# Side-chain changes in a minibinder against a ubiquinol-cytochrome C chaperone

The starting design was a 66-residue helical minibinder that could not be placed reliably on its target, a ubiquinol-cytochrome C chaperone from Pseudomonadota (possibly a single domain of it). All structures and effects came from comparing computed interfaces, and none was measured.

Target sequence: MLQWFRRRTQAARRAEELYGSVVTAARHPAFYRDMGAPDTPEGRFEMIALHLFLLLEGIRLQATAETELAQHTIEAFVTDMDDCMREMGVGDMAVAKKVKRAAAAFYERAAVYRTGLAARGTDLEDGLLKYVFAGAAGRKGAPAHDGAARLARYMRAAADLSSKEPFDKLVARGDLGRLLNSSGAEVSS

Starting design: MSEEKLTKEEGKERYREKVEELKEAIKKGISREAFASFFWELAKIAMQFLDDPEFKEFLFSELDSI

Predicted structure:
Amino acid sequence: MLQWFRRRTQAARRAEELYGSVVTAARHPAFYRDMGAPDTPEGRFEMIALHLFLLLEGIRLQATAETELAQHTIEAFVTDMDDCMREMGVGDMAVAKKVKRAAAAFYERAAVYRTGLAARGTDLEDGLLKYVFAGAAGRKGAPAHDGAARLARYMRAAADLSSKEPFDKLVARGDLGRLLNSSGAEVSS
Amino acid sequence: MSEEKLTKEEGKERYREKVEELKEAIKKGISREAFASFFWELAKIAMQFLDDPEFKEFLFSELDSI
Repeated sequence: MLQWFRRRTQAARRAEELYGSVVTAARHPAFYRDMGAPDTPEGRFEMIALHLFLLLEGIRLQATAETELAQHTIEAFVTDMDDCMREMGVGDMAVAKKVKRAAAAFYERAAVYRTGLAARGTDLEDGLLKYVFAGAAGRKGAPAHDGAARLARYMRAAADLSSKEPFDKLVARGDLGRLLNSSGAEVSS
Repeated sequence: MSEEKLTKEEGKERYREKVEELKEAIKKGISREAFASFFWELAKIAMQFLDDPEFKEFLFSELDSI
């Protein structure tokens, strides 16, 4: 019983800390103000999904399993996705539909992000344009394309740090925020 | 996680088993916590094989069975 209580207390604290780190990173004003990500439930979902991918990919690449830490983050993410789906008018969906939609959405994005991070072309930018900027096309140089390019630069740098350091440590030290300031050595501004 | 480095066929088997467990849990009235735990279990497997187009098609096929 004491061990169960200690485990539950640690689980709640770890879930709060880890998910808070993902949300904190995802909520940075620069994504919305400077890069033009939509400040809507859909855009906020995309930013959280992007940062959850960075967390999970970092764990995979480091081969240091913080399994309990990752698990509690996923559980908090799923709760947040459920809330986001209700805001988008999905309402009281059956659990099966929520799992199916959540898994499909995340796998689709994760596959594109992983492939795009490994490639030299514009695959990452194209994926970000599709998911984060709702496929806002328009010609090269349009605000959405500039935002996608800037987000891709951030994502590449963040993925590099995330492969070397625990994600929650990067967030707590402000390392990801500094990427937005220094990568935003915003050549265009 | 002793099973972290799965072969593709082991991954498919484990994923399918988890989907069947999830289907049974849904029939019995799955809680939000159990739902999130199943999502984590499925994601752990899926993330190992995202680079494999065949495995990705398998993932979507299994999800459709839910």

Each mutant was made from, and compared with, the best design so far, called the reference. Changed positions always belong to the binder.

## Binder helix 2

The predicted binding call for F to S at position 39 with Q to T at position 48 was essentially no change. Both new side chains only grazed the target, S39 near V78, V99 and Y107, and T48 near R114. The starting design remained the reference.

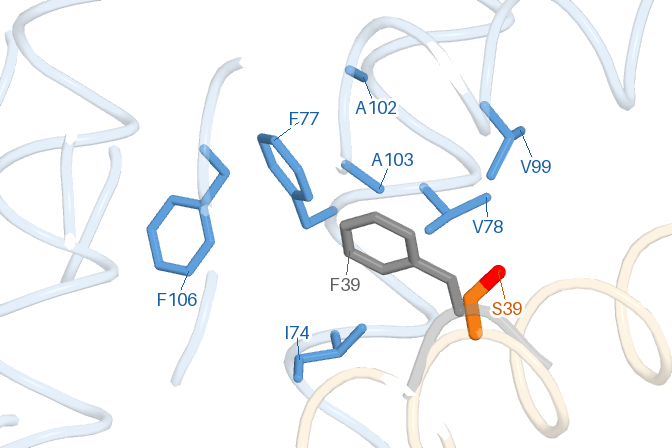
F to S at position 39 near target V78, V99 and F106, with the old side chain gray, the new one orange and target residues blue. Here and below, any dashes link polar atoms that lie close in one sampled model; the text counts only contacts that most of the models share.

Seemingly, the mutant with L to F at position 42 had a far higher predicted affinity than the reference. The binder now took a defined pose, in which F42 lay against target V99 and its backbone hydrogen-bonded to target Y107. The broad aromatic ring probably covered this nonpolar surface better than leucine. This mutant became the reference.

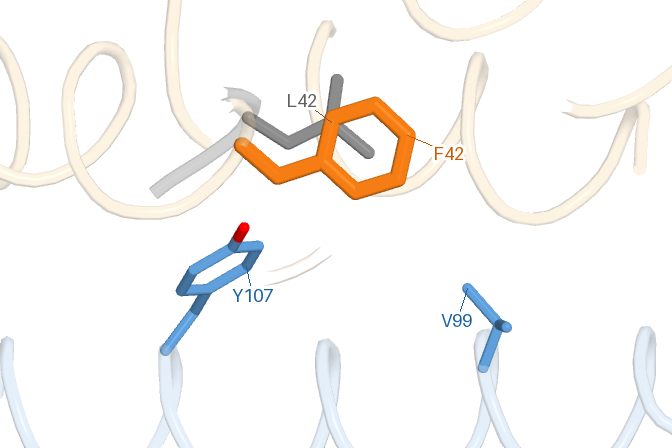
L to F at position 42, with target V99 and Y107.

## The central helix, the following loop and the C-terminal segment

For L to P at position 50 with I to L at position 66, predicted binding went down sharply. L50, in the loop after helix 2, had rested against target A110, A111 and R114, and the terminal I66 against target A96. The mutant had no reliable placement, and this pairing could not show which change was responsible.

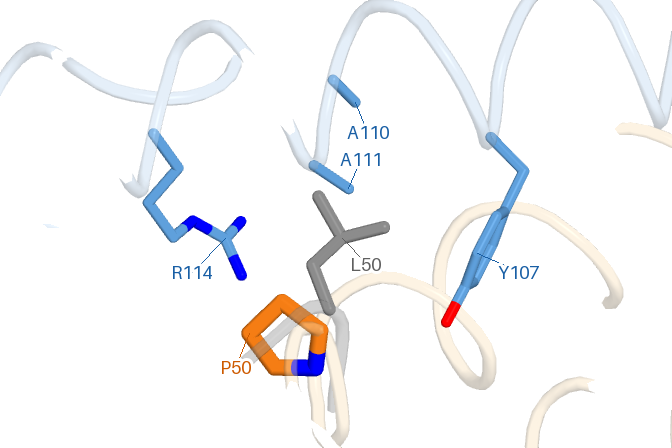
L to P at position 50, with target A110, A111 and R114.

When the binder took on L to Q at position 63, its expected engagement with the target was severely impaired. L63, in helix 3, had covered target A103 and A104, and without it the pose became uncertain. Alanine side chains offer no hydrogen-bond partners, so burying an amide there was probably costly.

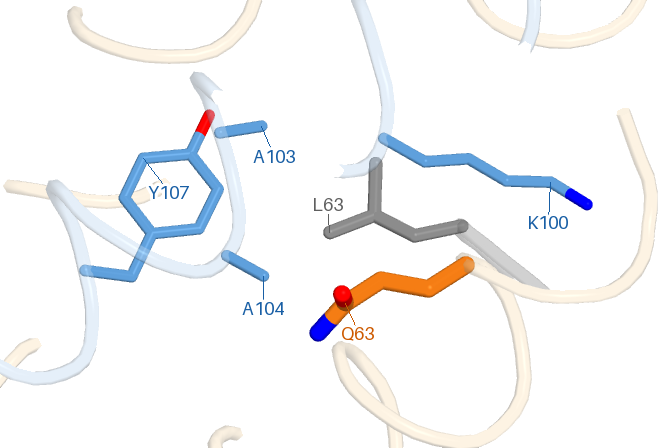
L to Q at position 63, laid onto the earlier design's pose, with target A103 and A104.

Our model suggested that F to R at position 42 greatly hindered recognition of the target. The pose that had put F42 on target V99 gave way to no clear arrangement, plausibly because a charged group suited that surface poorly. Of L, F and R, only the aromatic residue supported a defined complex.

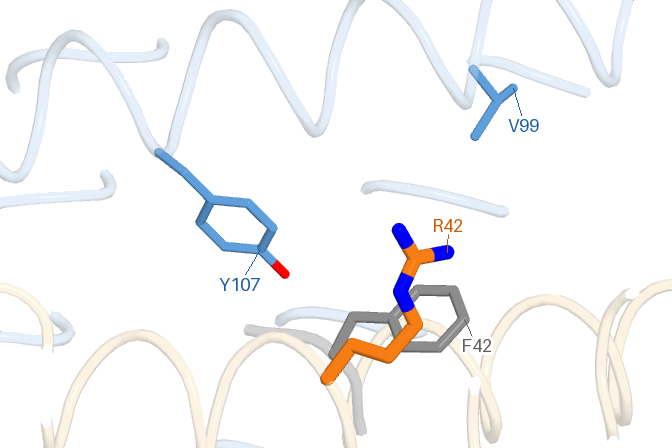
R in place of F at position 42, with target V99 and Y107.

The predicted call for L to P at position 50 alone was a large loss. This change sufficed to unsettle the pose that had held leucine against target A110, A111 and R114. Proline has less reach and restricts the backbone, either of which may have spoiled the loop's fit.

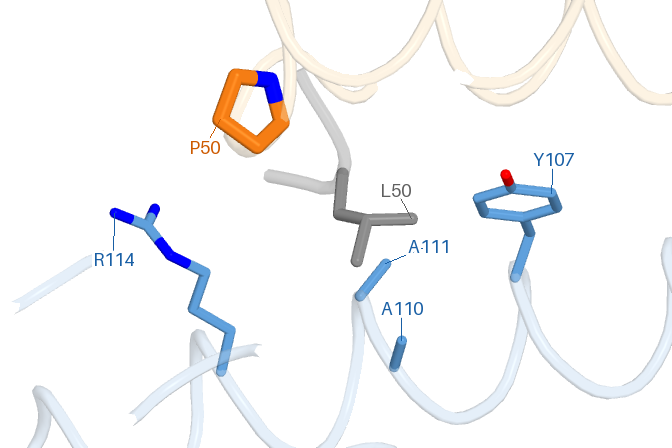
L to P at position 50, beside target Y107, A110, A111 and R114.

With L to F at position 50, modelled affinity appeared far lower than that of the reference. Again no dependable pose formed. Since phenylalanine is also hydrophobic, the patch around target A110 and A111 seemed to select for leucine's size and shape.

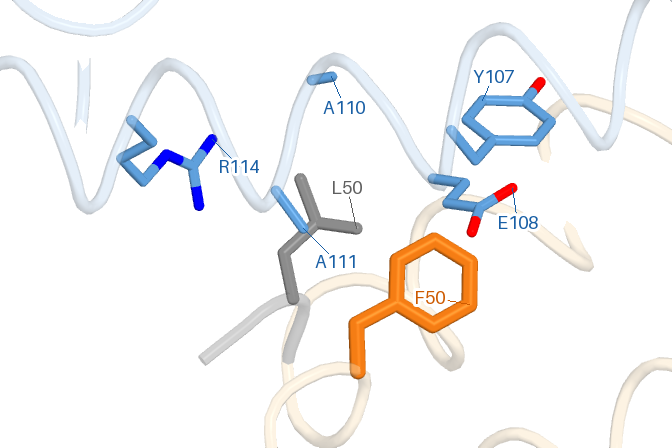
L to F at position 50, with target Y107, A110, A111 and R114.

For I to V at position 66, predicted binding went down. One carbon shorter, valine only brushed target A96, where isoleucine had made firm contact. Binder L22 also lost target V99, and binder L63 lost target A103, suggesting that the terminal residue helped seat other parts of the binder. None of these mutants displaced the reference.

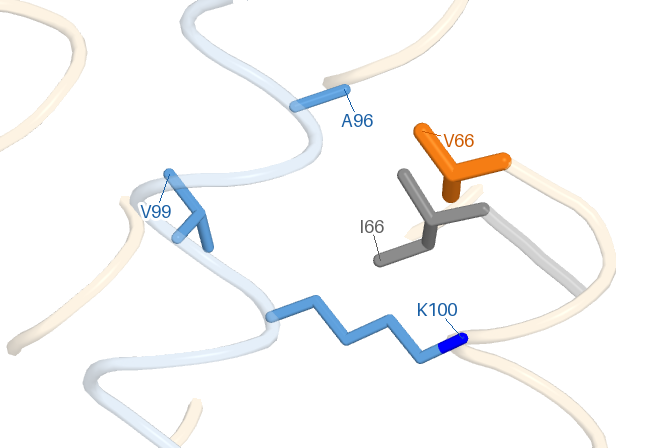
I to V at position 66, with target A96, V99 and K100.

## The start of helix 2, the loop and helix 1

Once the binder took on R to Q at position 32, its expected engagement was enhanced. R32 had formed salt bridges with target D82 and D83 and a hydrogen bond to the backbone of T79, but lay close to the like-charged target R86. Q32 gave these up for a light touch on target K98, while binder A43 gained contact with target F106 and binder F60 with target Y107. Removing the charge may have relieved repulsion and let the nonpolar face settle. This mutant became the reference.

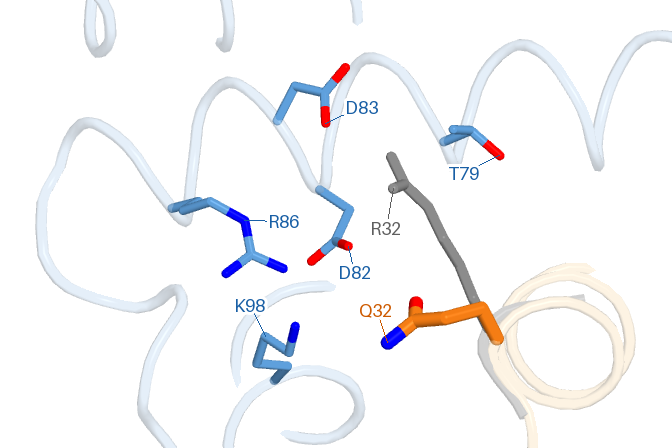
R to Q at position 32, with target T79, D82, D83, R86 and K98.

Our model suggested that Q to K at position 32 with L to I at position 50 hindered recognition. K32 made a salt bridge with target D82, and I50 kept leucine's partners, target Y107, A110, A111 and R114. Binder Y15, M47 and D51 gained contacts in that same region, but binder L22, F35 and F39 lost theirs with target V99, D82 and A103, respectively. The new salt bridge apparently did not compensate, although neither change was isolated.

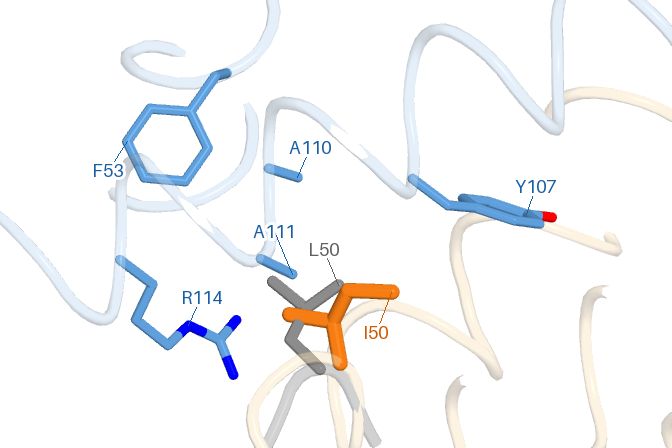
L to I at position 50, with target Y107, A110, A111 and R114.

The predicted call for I to L at position 26 was a large loss. Both isomers lay against target A96 from helix 1, so the contacts did not explain the result.

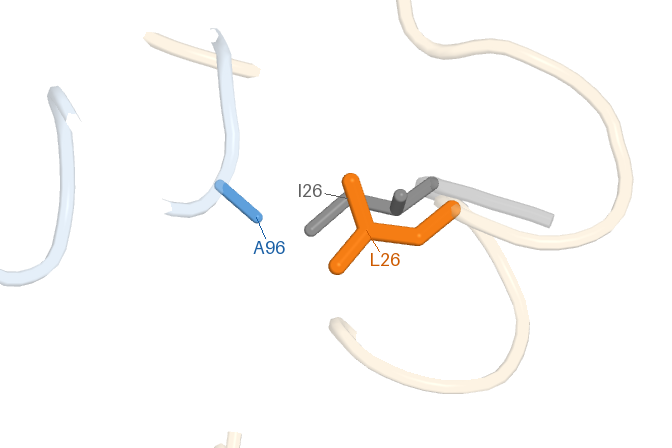
I to L at position 26, with target A96.

The mutant combining L to Y at position 22 with L to P at position 50 seemingly had far lower predicted affinity. L22 had covered target V99, and L50 the patch from target Y107 to R114, but the mutant found no stable placement. Proline alone had already done this in an earlier reference, so little could be inferred about tyrosine. The reference stayed unchanged.

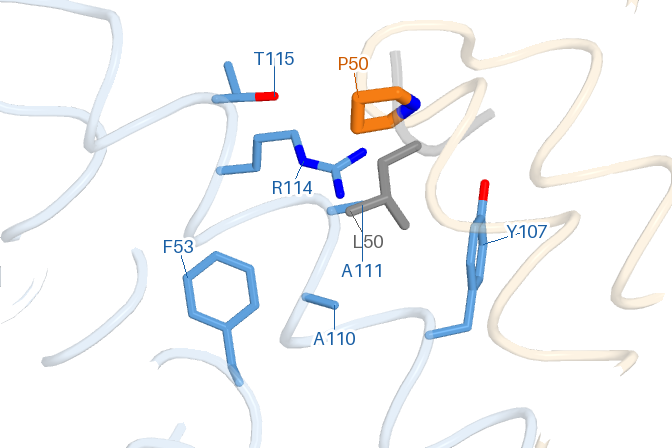
L to P at position 50, among target F53, Y107, A110, A111 and R114.

## The aromatic face and its flanking helices

For A to S at position 36 with W to F at position 40, predicted binding went up. A36 had sat against target V78, whereas S36 only skimmed V78 and T79. W40 had reached target L56 and I74, and F40 kept only I74. The smaller ring may have eased the seating of helix 2, but the lighter contacts did not explain the gain, and neither change could be credited alone. Both were carried into the new reference.

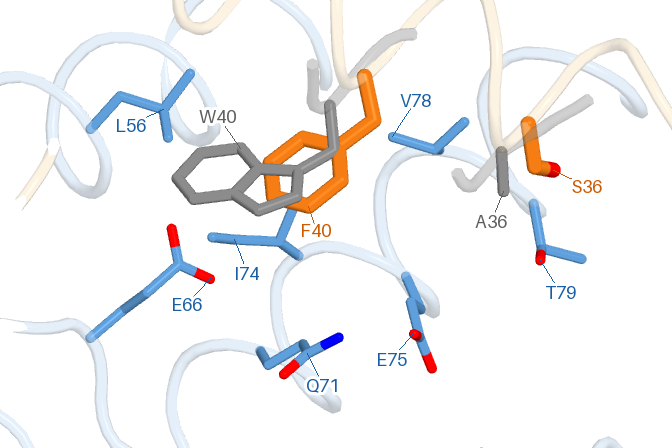
W to F at position 40 and A to S at position 36, with target L56, I74, V78 and T79.

With F to W at position 39 and L to F at position 63, expected engagement was severely impaired. F39 had filled a pocket of target L52, V78, M81, A102, A103 and F106, while L63 covered target A103 and A104. The mutant could not be positioned reliably, perhaps because one or both larger side chains crowded the interface.

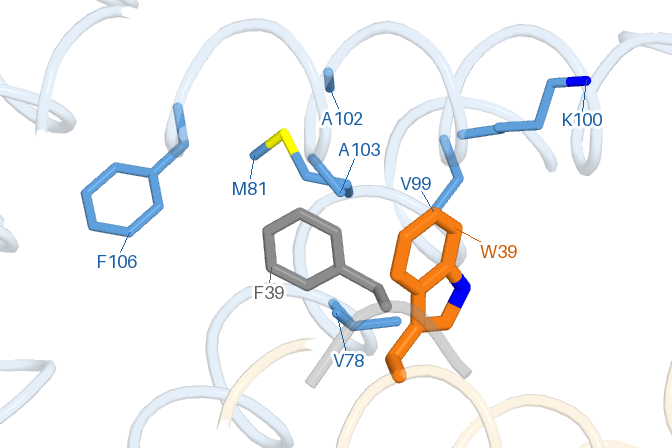
F to W at position 39, with target V78, M81, A102, A103 and F106.

Our model suggested that E to D at position 3 with I to Y at position 26 hindered recognition. E3 had grazed target T64 and A65, and D3 made no lasting contact. Y26 met target V95 instead of A96, and the pose shifted. Binder F39 gained target I74 and F77, and F40 gained target L56, but binder Q32 lost the contact with target V95 and the hydrogen bond to K98 that it made in the reference. Binder F35 also left target D82. Tyrosine's bulk may have driven the shift, though it was not tested alone.

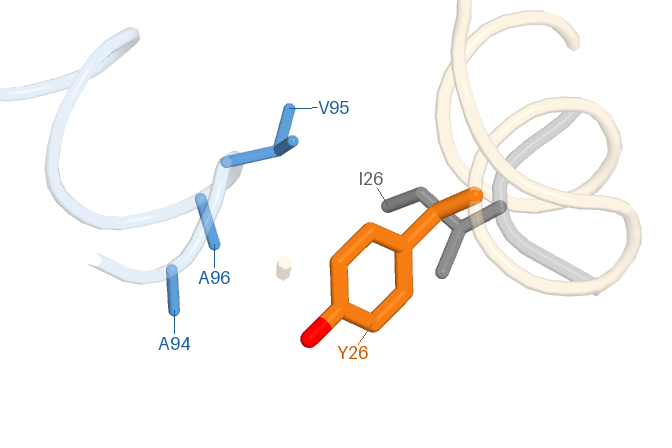
I to Y at position 26, with the old binder laid onto the new pose beside target A94, V95 and A96.

The predicted call for F to L at position 60 was a large loss. From helix 3, F60 had spanned target A104, Y107 and E108, whereas leucine scarcely reached A104. Binder Q32 also lost its hydrogen bond to target K98. The ring's breadth was probably needed to cover this stretch of target helix.

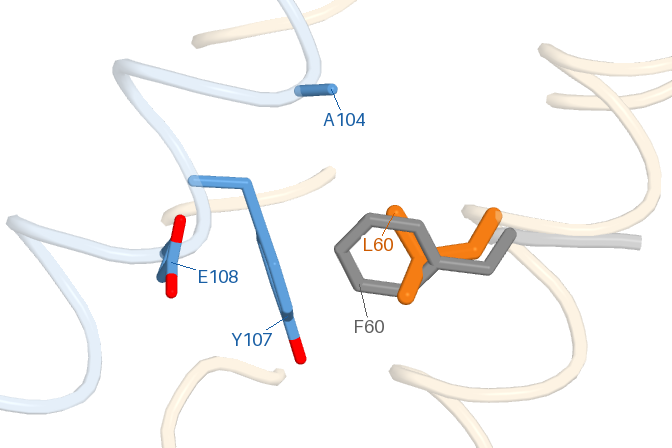
F to L at position 60, with target A104, Y107 and E108.

With L to V at position 59, modelled affinity appeared about the same. Valine still lay against target Y107, and binder F55 gained contact with that ring, perhaps offsetting the shorter side chain. The reference was retained.

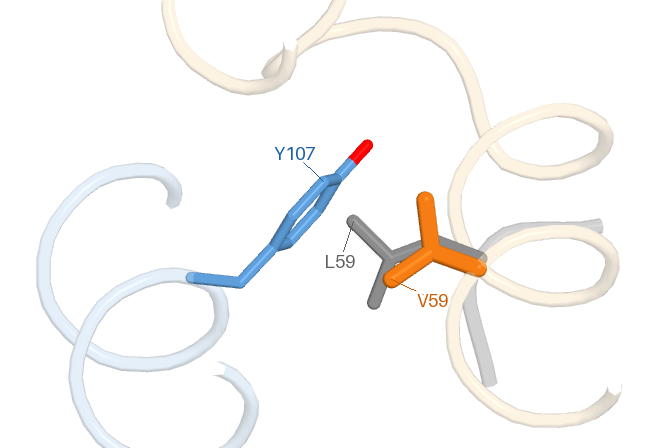
L to V at position 59, with target Y107.

## The whole interface

The best design carried four changes: L to F at position 42, R to Q at position 32, A to S at position 36 and W to F at position 40. It had a well-defined modelled interface and far better predicted binding than the start.

Final design: MSEEKLTKEEGKERYREKVEELKEAIKKGISQEAFSSFFFEFAKIAMQFLDDPEFKEFLFSELDSI

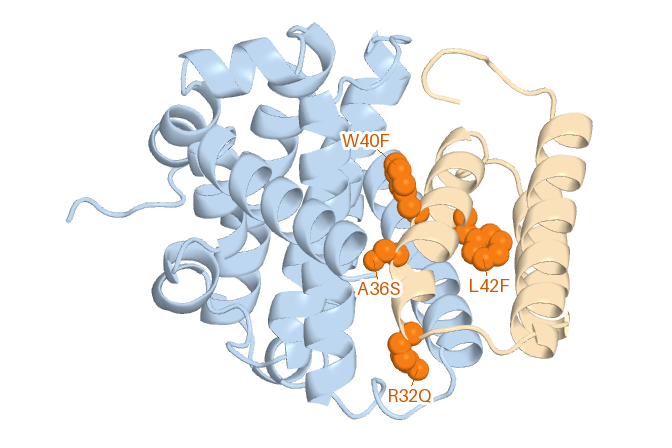
The final complex, with the target pale blue, the binder pale orange and side chains that differ from the start as orange spheres.

The predictions favored a broad nonpolar face laid along the target helix from V95 to R114. Binder helix 2 supplied its center, with F42 on target V99 and A103, F39 in the pocket beside target F106, and F35 and M47 on either side. Around it, the predictions favored leucine at binder positions 50 and 63, an aromatic ring at 60, and isoleucine at 26 and 66. At the edge, neutral Q32 was preferred to arginine despite the latter's salt bridges, and S36 with F40 was favored as a pair. Position 59 tolerated valine.

The changes to avoid, by the same predictions, were arginine at 42, glutamine at 63, proline or phenylalanine at 50, and enlargement of 39 and 63 together. Even the mild replacements with leucine at 26 or 60 and valine at 66 were disfavored, so side-chain shape appeared to matter as well as hydrophobicity.